Student: The target is a ubiquitin family protein from Giardia: MGIWIIATDDNATKAAVNIDPKATVFDLKRELEKHYCCEPEFMVLSYNGYTLENELTLEECRLQTHSQVFVHARLIGV

The starting minibinder is: SSKAKRIMNQANQILAMTEDQLKDFIKKHGKYLEKIINFLQELIDAGEDAEQAAKLRKRLEKRAKRVEKKMQ

Predicted starting complex, target first:
């Protein structure tokens, strides 16, 4: 069973994705790539004011069903 | 549209790079730069923000060409 994550960008566009809570943040970025035209390498996710690190699992980040993450691109400094 | 805004935001980030940053970006991520240029062309072909997309594509290609010339 997966959890439902609500991703929102600067344009208030929302996408809901279902994903295993044992998956990594990088895995979540790969799912979000389908919705946001941004490769995971350049994708920044934040939750409750904290930037999510690629190697952590979603449950380690305390993400739950209906958690909202913010998505933006950062190309400078990569 | 939101897709167009996201593509143009990324193009603007590339145009805001210094010459040294762009040299490094081209070396490490040249394929992604080509992908952004192709997305801008898709916007032009679809007529979505075509004037702005064309302006950004032209500026990106010109600057990338100038930087690549200096890398020699």
């Amino acid at each position: 069973m997966g959890i439902w994550i609500i991703a929102t960008d600067d344009n208030a566009t929302k996408a809901a994705v279902n994903i295993d809570p044992k998956a990594t943040v990088f895995d979540l970025k790969r799912e979000l790539e389908k919705h946001y035209c941004c490769e995971p390498e350049f994708m920044v996710l934040s939750y409750n004011g904290y930037t999510l690190e690629n190697e952590l699992t979603l449950e380690e980040c305390r993400l739950q069903t209906h958690s909202q993450v913010f998505v933006h691109a950062r190309l400078i400094g990569v | 549209s939101s897709k167009a805004k996201r593509i143009m935001n990324q193009a603007n980030q590339i145009l805001a790079m210094t010459e040294d940053q762009l040299k490094d970006f081209i070396k490490k991520h040249g394929k992604y730069l080509e992908k952004i240029i192709n997305f801008l062309q898709e916007l032009i072909d679809a007529g979505e923000d075509a004037e702005q997309a064309a302006k950004l594509r032209k500026r990106l290609e010109k600057r990338a060409k100038r930087v690549e010339k200096k890398m020699q």

All structures and outcomes here come from computer predictions, not laboratory measurements.

How would you characterise the effect of the binder mutation F25Y on binding?

Tutor: Very unfavourable: predicted binding suffers badly. F25, in the binder's second helix, rests against target F42 and L75, and with tyrosine there is no reliable bound structure. The added hydroxyl may be hard to accommodate in this greasy patch. The starting sequence remains our working design.

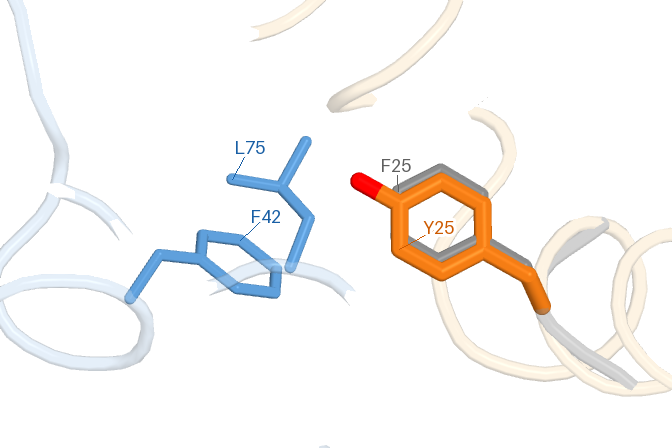
F25Y laid onto the earlier pose near target F42 and L75, with the old side chain gray, the new one orange and target residues blue. In every panel, a dashed line is a polar contact in that particular model; the text follows the consensus of the predictions, so the two can differ.

Student: Does combining R6I, F25W and Y32K reduce binding?

Tutor: Yes, it sharply reduces predicted binding, and the binder's placement becomes uncertain. In the first helix, R6 normally forms a salt bridge with target D9, hydrogen-bonds to the backbone of target H35 and touches target Y36. In the second, Y32 lies against target E39 and F42. With F25 also replaced, no single mutation can be blamed.

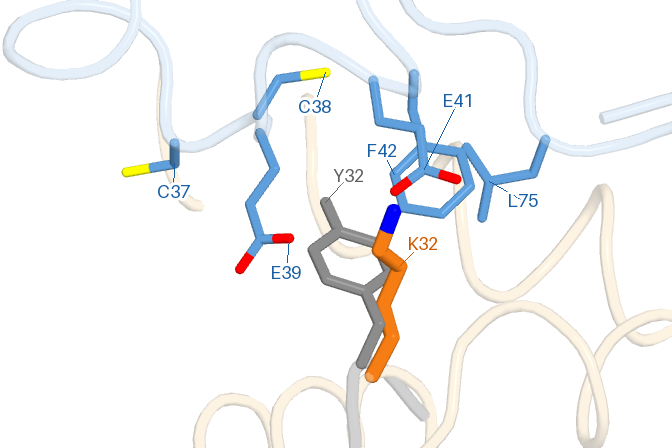
Y32K laid onto the earlier pose, with target E39, F42 and L75.

Student: Judge the design with R6K, M17F and K35A: does binding drop?

Tutor: Yes, it is predicted to drop steeply. The binder's loop residue M17 normally covers target L75 and I76, while K35 in the second helix pairs with target E39. Alanine cannot keep that salt bridge, but no dependable complex emerges, and the three effects cannot be separated.

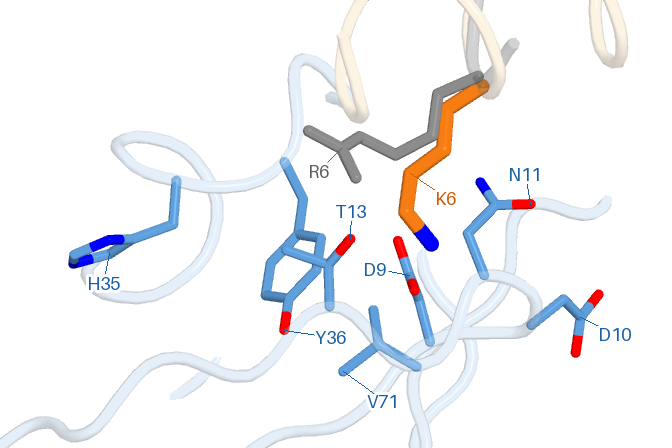
R6K laid onto the earlier pose, with target D9, H35 and Y36.

Student: Is it correct to say that M17F alone outperforms the working design?

Tutor: No, it underperforms in the prediction, with no clear binding arrangement. Flexible methionine may fit around the branched side chains of target L75 and I76 in a way a rigid ring cannot.

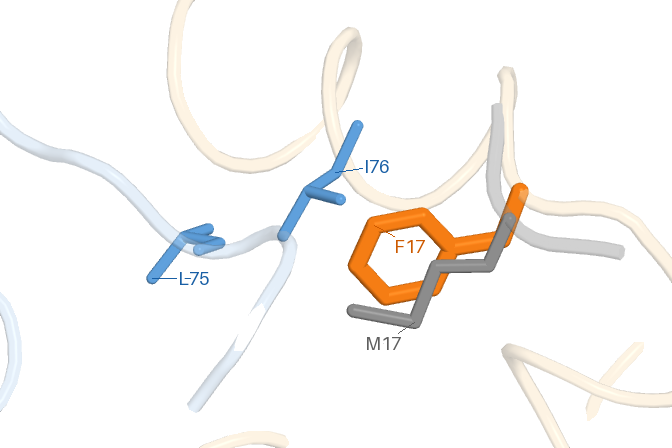
M17F beside target L75 and I76.

Student: What is the effect of R6M?

Tutor: Favourable: predicted binding improves. Methionine gives up the salt bridge to target D9 and the backbone bond to target H35, and simply rests against target D9 and Y36. Binder Y32 also gains a hydrogen bond to the backbone of target E39. The site seems to prefer nonpolar packing to charge pairing. This becomes the working design.

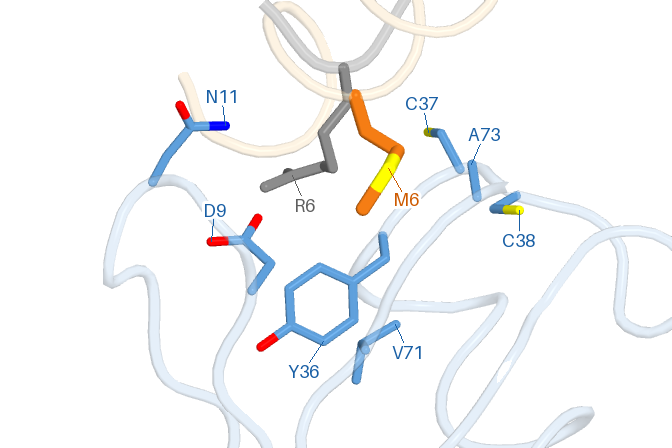
R6M among target D9, Y36, C38 and V71.

Student: Does M6K reduce binding?

Tutor: Yes, modelled binding falls a long way. Lysine still touches target D9 and Y36 and even restores a salt bridge to that aspartate. Perhaps stripping water from its charged tip costs more than the pairing repays. M6 stays.

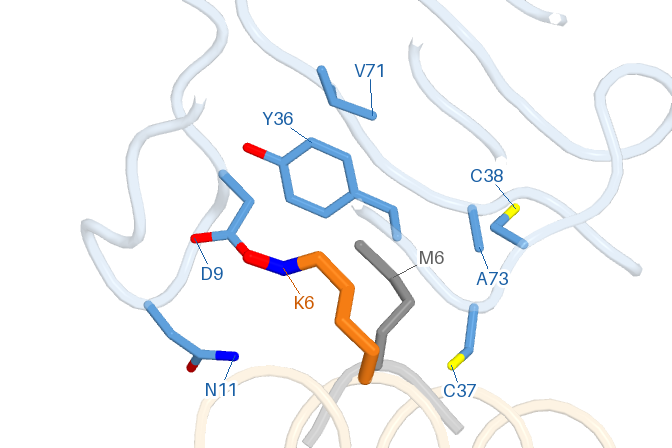
M6K among target D9, Y36, C38 and V71.

Student: Consider Q10W: does binding drop?

Tutor: Yes, it drops heavily in the prediction. Q10, in the first helix, hydrogen-bonds to the backbone of target C37 and nestles among target C38, A73 and L75. Tryptophan yields no trustworthy pose, plausibly because its large ring cannot reproduce that bond and fit.

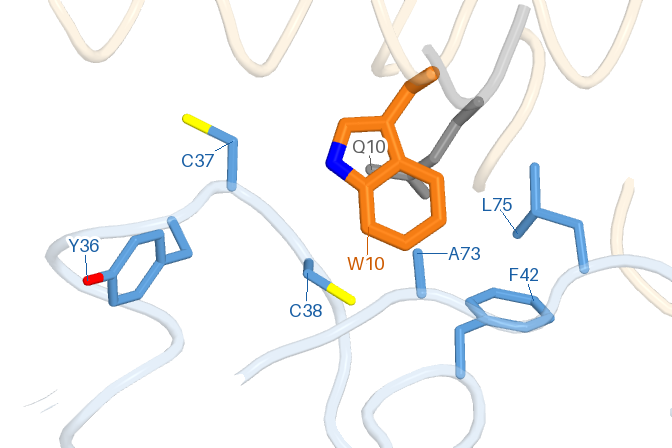
Q10W with target C37, C38, A73 and L75.

Student: Would it be fair to say Q10D outperforms the working design?

Tutor: No, it is expected to bind far less well, and its position is also unresolved. Aspartate is shorter, charged and lacks glutamine's hydrogen-bond donor. Both replacements suggest that the site needs the reach and chemistry of this neutral amide.

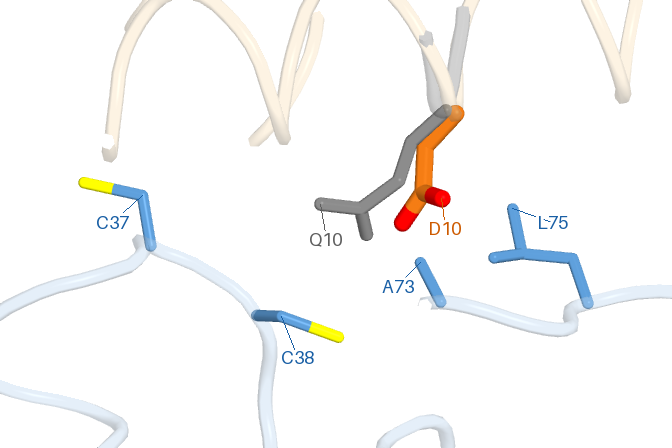
Q10D laid onto the earlier pose, with target C37, C38, A73 and L75.

Student: How would you describe the effect of M6Y?

Tutor: Strongly unfavourable: computed binding suffers, and the binder has no settled placement. The space by target D9 and Y36 probably suits a slim, flexible, uncharged chain better than a broad aromatic ring.

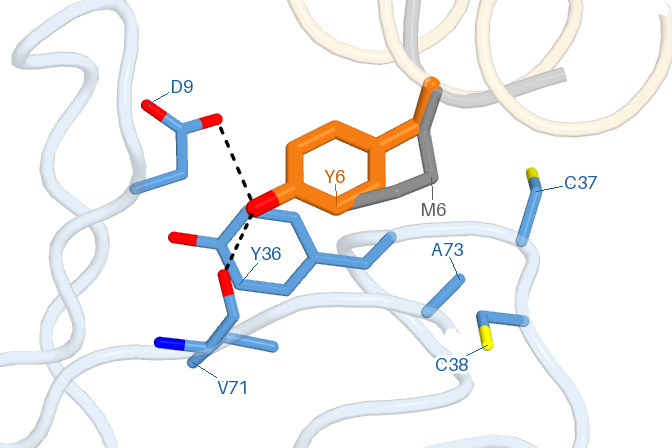
M6Y with target D9, Y36, C38 and V71.

Student: Do Q13W and Q21L together reduce binding?

Tutor: Yes, they greatly reduce predicted binding and leave the complex ill-defined. Q13, in the first helix, hydrogen-bonds to the backbone of target A73 and L75, whereas Q21 in the second only grazes target I76. Losing the Q13 amide is the likelier cause, though this pair does not isolate it.

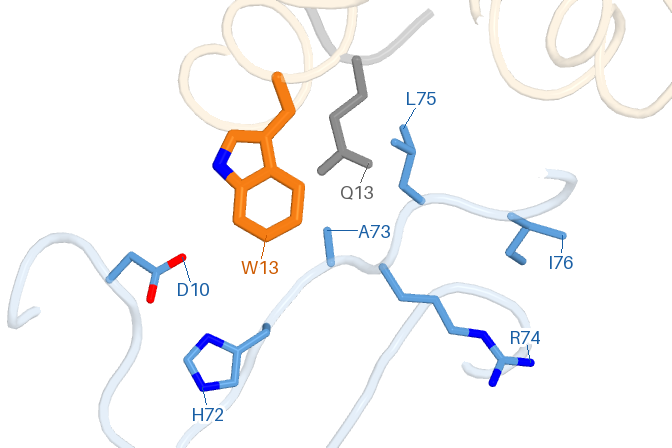
Q13W beside target A73, R74, L75 and I76.

Student: Judge S2A with K5N: does binding drop?

Tutor: No, predicted binding climbs. At the start of the first helix, A2 keeps serine's contact with target T13 and adds target Y36. N5 still touches target N11, but its short amide now hydrogen-bonds to target N11 and T13. Binder M6 also reaches target V71, and binder Q13 settles against target L75. Either mutation could be responsible, and both join the working design.

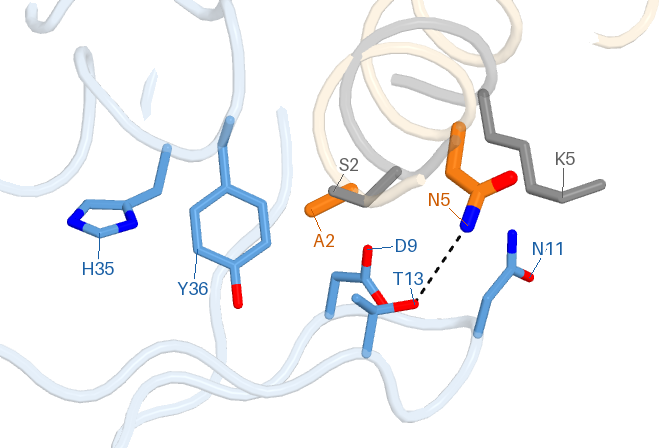
S2A and K5N with target N11, T13 and Y36.

Student: Is it correct that N9I, D24E and E68R together outperform the working design?

Tutor: Yes, this design is predicted to bind better, although the mutated residues' contacts don't explain why. Position 9 in the first helix only brushes target D10 and A73 before and after, and positions 24 and 68, in the second and third helices, make no lasting contact. Elsewhere, binder K28 and H29 gain hydrogen bonds to the backbone of target V78, while the packing just gained by M6 and Q13 disappears. All three mutations carry forward.

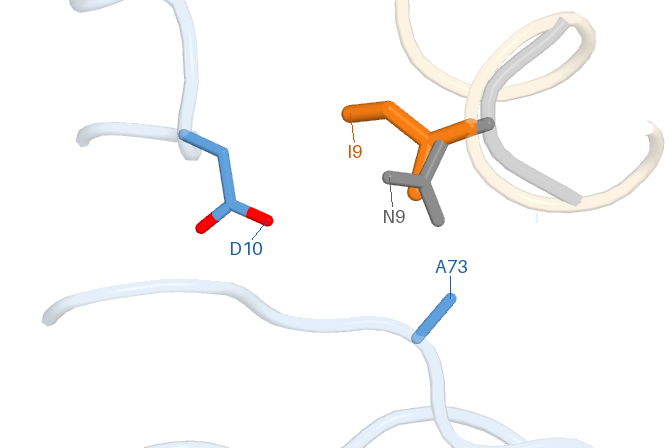
N9I near target D10 and A73.

Student: Characterise the effect of A2M, K3Y and N5L.

Tutor: Very unfavourable: modelled binding weakens greatly. M2 keeps target T13 but trades target Y36 for A15. Y3 touches target C37 without lysine's contact to target H35, and L5 stays on target N11 but cannot hydrogen-bond to T13. Both bonds to target V78 vanish too, so these changes in the first helix may shift the whole binder.

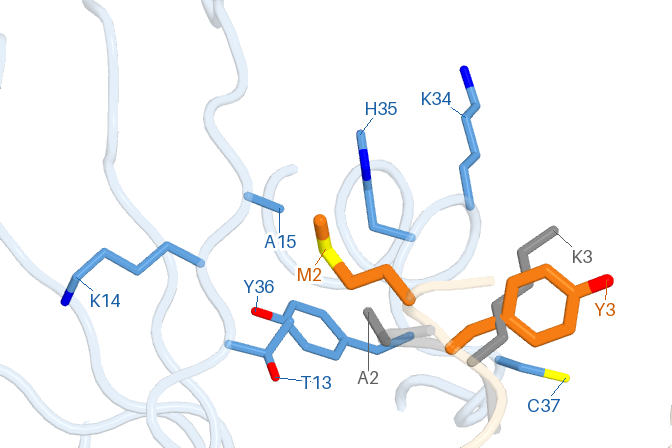
A2M and K3Y with target T13, A15, H35, Y36 and C37.

Student: Does Q13N with K28E reduce binding?

Tutor: Yes, the predicted loss is large, with no convincing docked structure. Asparagine keeps the amide but may be too short to reach the backbone of target A73 and L75. Glutamate, in the second helix, cannot donate lysine's hydrogen bond to the backbone of target V78. Either or both could matter.

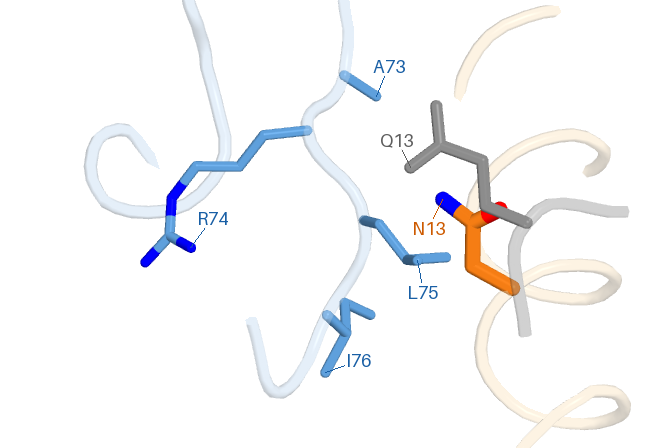
Q13N beside target A73, R74, L75 and I76.

Student: Take K3V with H29M: does binding drop?

Tutor: Yes, computed binding drops sharply. Lysine's long chain lies along target H35 and C37, which the shorter valine hardly reaches. In the second helix, M29 keeps histidine's packing against target F42 but loses its bond to the backbone of target V78, and the K28 bond goes too. The design loosens in two places, so the blame is unclear.

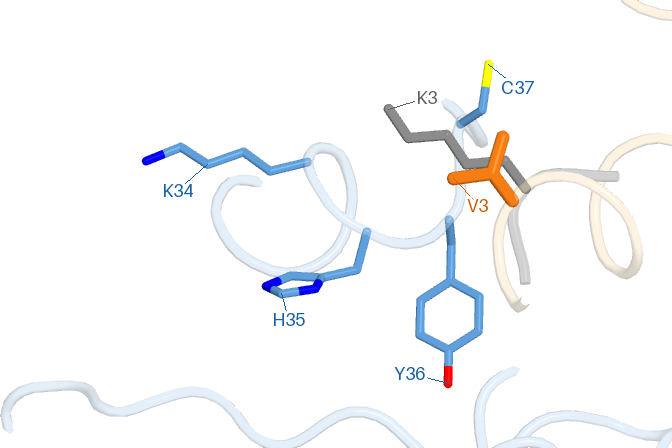
K3V with target K34, H35, Y36 and C37.

Student: Can we say that I9S, Y32F and K55R together outperform the working design?

Tutor: No, they underperform by a wide margin in the prediction. F32 keeps its packing against target E39 and F42 and adds L75, but the hydroxyl and the backbone bond to target E39 are gone. S9 has no stable contact, nor does position 55 in the third helix. Binder Q13 gains packing on target L75, while K3 loses target H35 and K28 loses target V78. The added packing apparently fails to offset the losses.

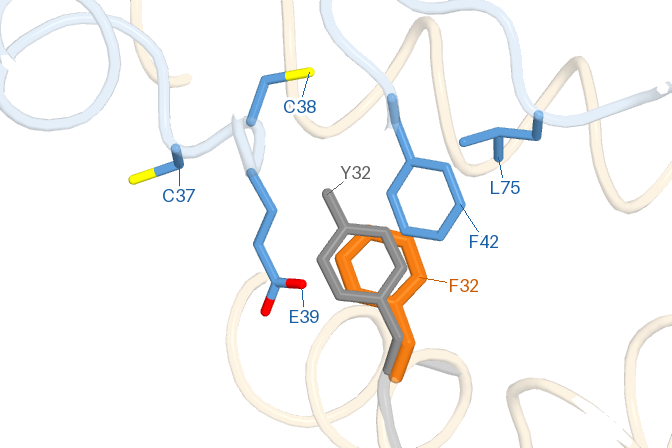
Y32F with target E39, F42 and L75.

Student: What effect do A2G, K3Q and F25L have?

Tutor: A strongly unfavourable one: predicted binding suffers. Without alanine's methyl group, G2 only skims target T13 and Y36. Q3 keeps target C37 but exchanges target H35 for Y36. L25 loses the ring's hold on target F42 and L75, and binder H29 loses its bond to target V78. The smaller side chains probably leave gaps, though their separate costs are unknown.

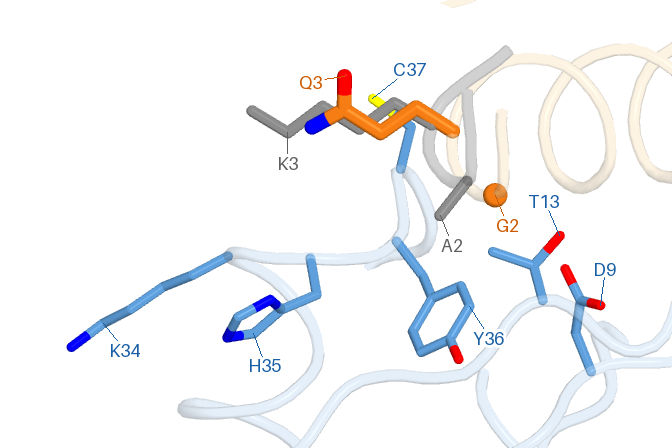
K3Q and A2G with target T13, H35, Y36 and C37.

Student: Do F25H and F39L reduce binding?

Tutor: Yes, they reduce predicted binding. The more polar H25 keeps target F42 but loses target L75, and L39, also in the second helix, scarcely meets target C37, where phenylalanine sits snugly. Binder H29 gains a hydrogen bond to target E41 and contact with target V78, while Q10 loses target A73. Thinner hydrophobic packing is a plausible cause, and neither mutation is kept.

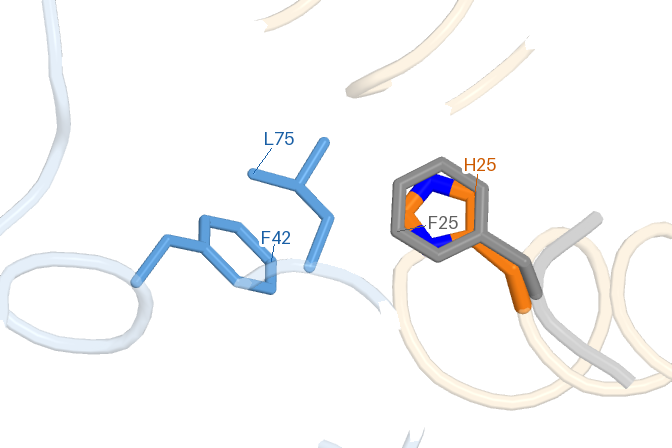
F25H beside target F42 and L75.

Student: Which design is best overall?

Tutor: The one carrying S2A, K5N, R6M, N9I, D24E and E68R. It is predicted to bind far better than the start, with a confidently modelled interface. Its sequence is: SAKANMIMIQANQILAMTEDQLKEFIKKHGKYLEKIINFLQELIDAGEDAEQAAKLRKRLEKRAKRVRKKMQ

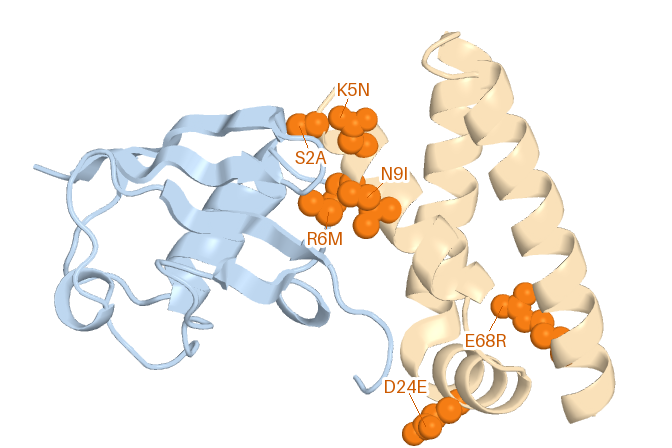
The final complex, with the target pale blue, the binder pale orange and side chains that differ from the start as orange spheres.

Student: So what does this target want from a binder?

Tutor: The predictions favour hydrophobic cover for target F42, L75 and I76, supplied by binder I14, M17, F25 and Y32. They also favour a flexible, uncharged M6 against target Y36 and C38, with binder K3, I7 and F39 around target C37.

Much of the favoured polar contact is with the target's backbone: binder Q10 bonds to target C37, Q13 to target A73 and L75, Y32 to target E39, and K28 and H29 to target V78. A small A2 and the N5 amide suit the region around target T13, and binder K35 pairs with target E39.

The evidence is clearest at binder positions 6, 10, 17 and 25, where single mutations are available; the rest relies on contacts and grouped changes. The predictions argue against positive charge or tyrosine at 6, tryptophan or aspartate at 10, phenylalanine at 17 and an added hydroxyl at 25. More tentatively, they disfavour shrinking the aromatic side chains or giving up backbone hydrogen bonds for extra nonpolar surface.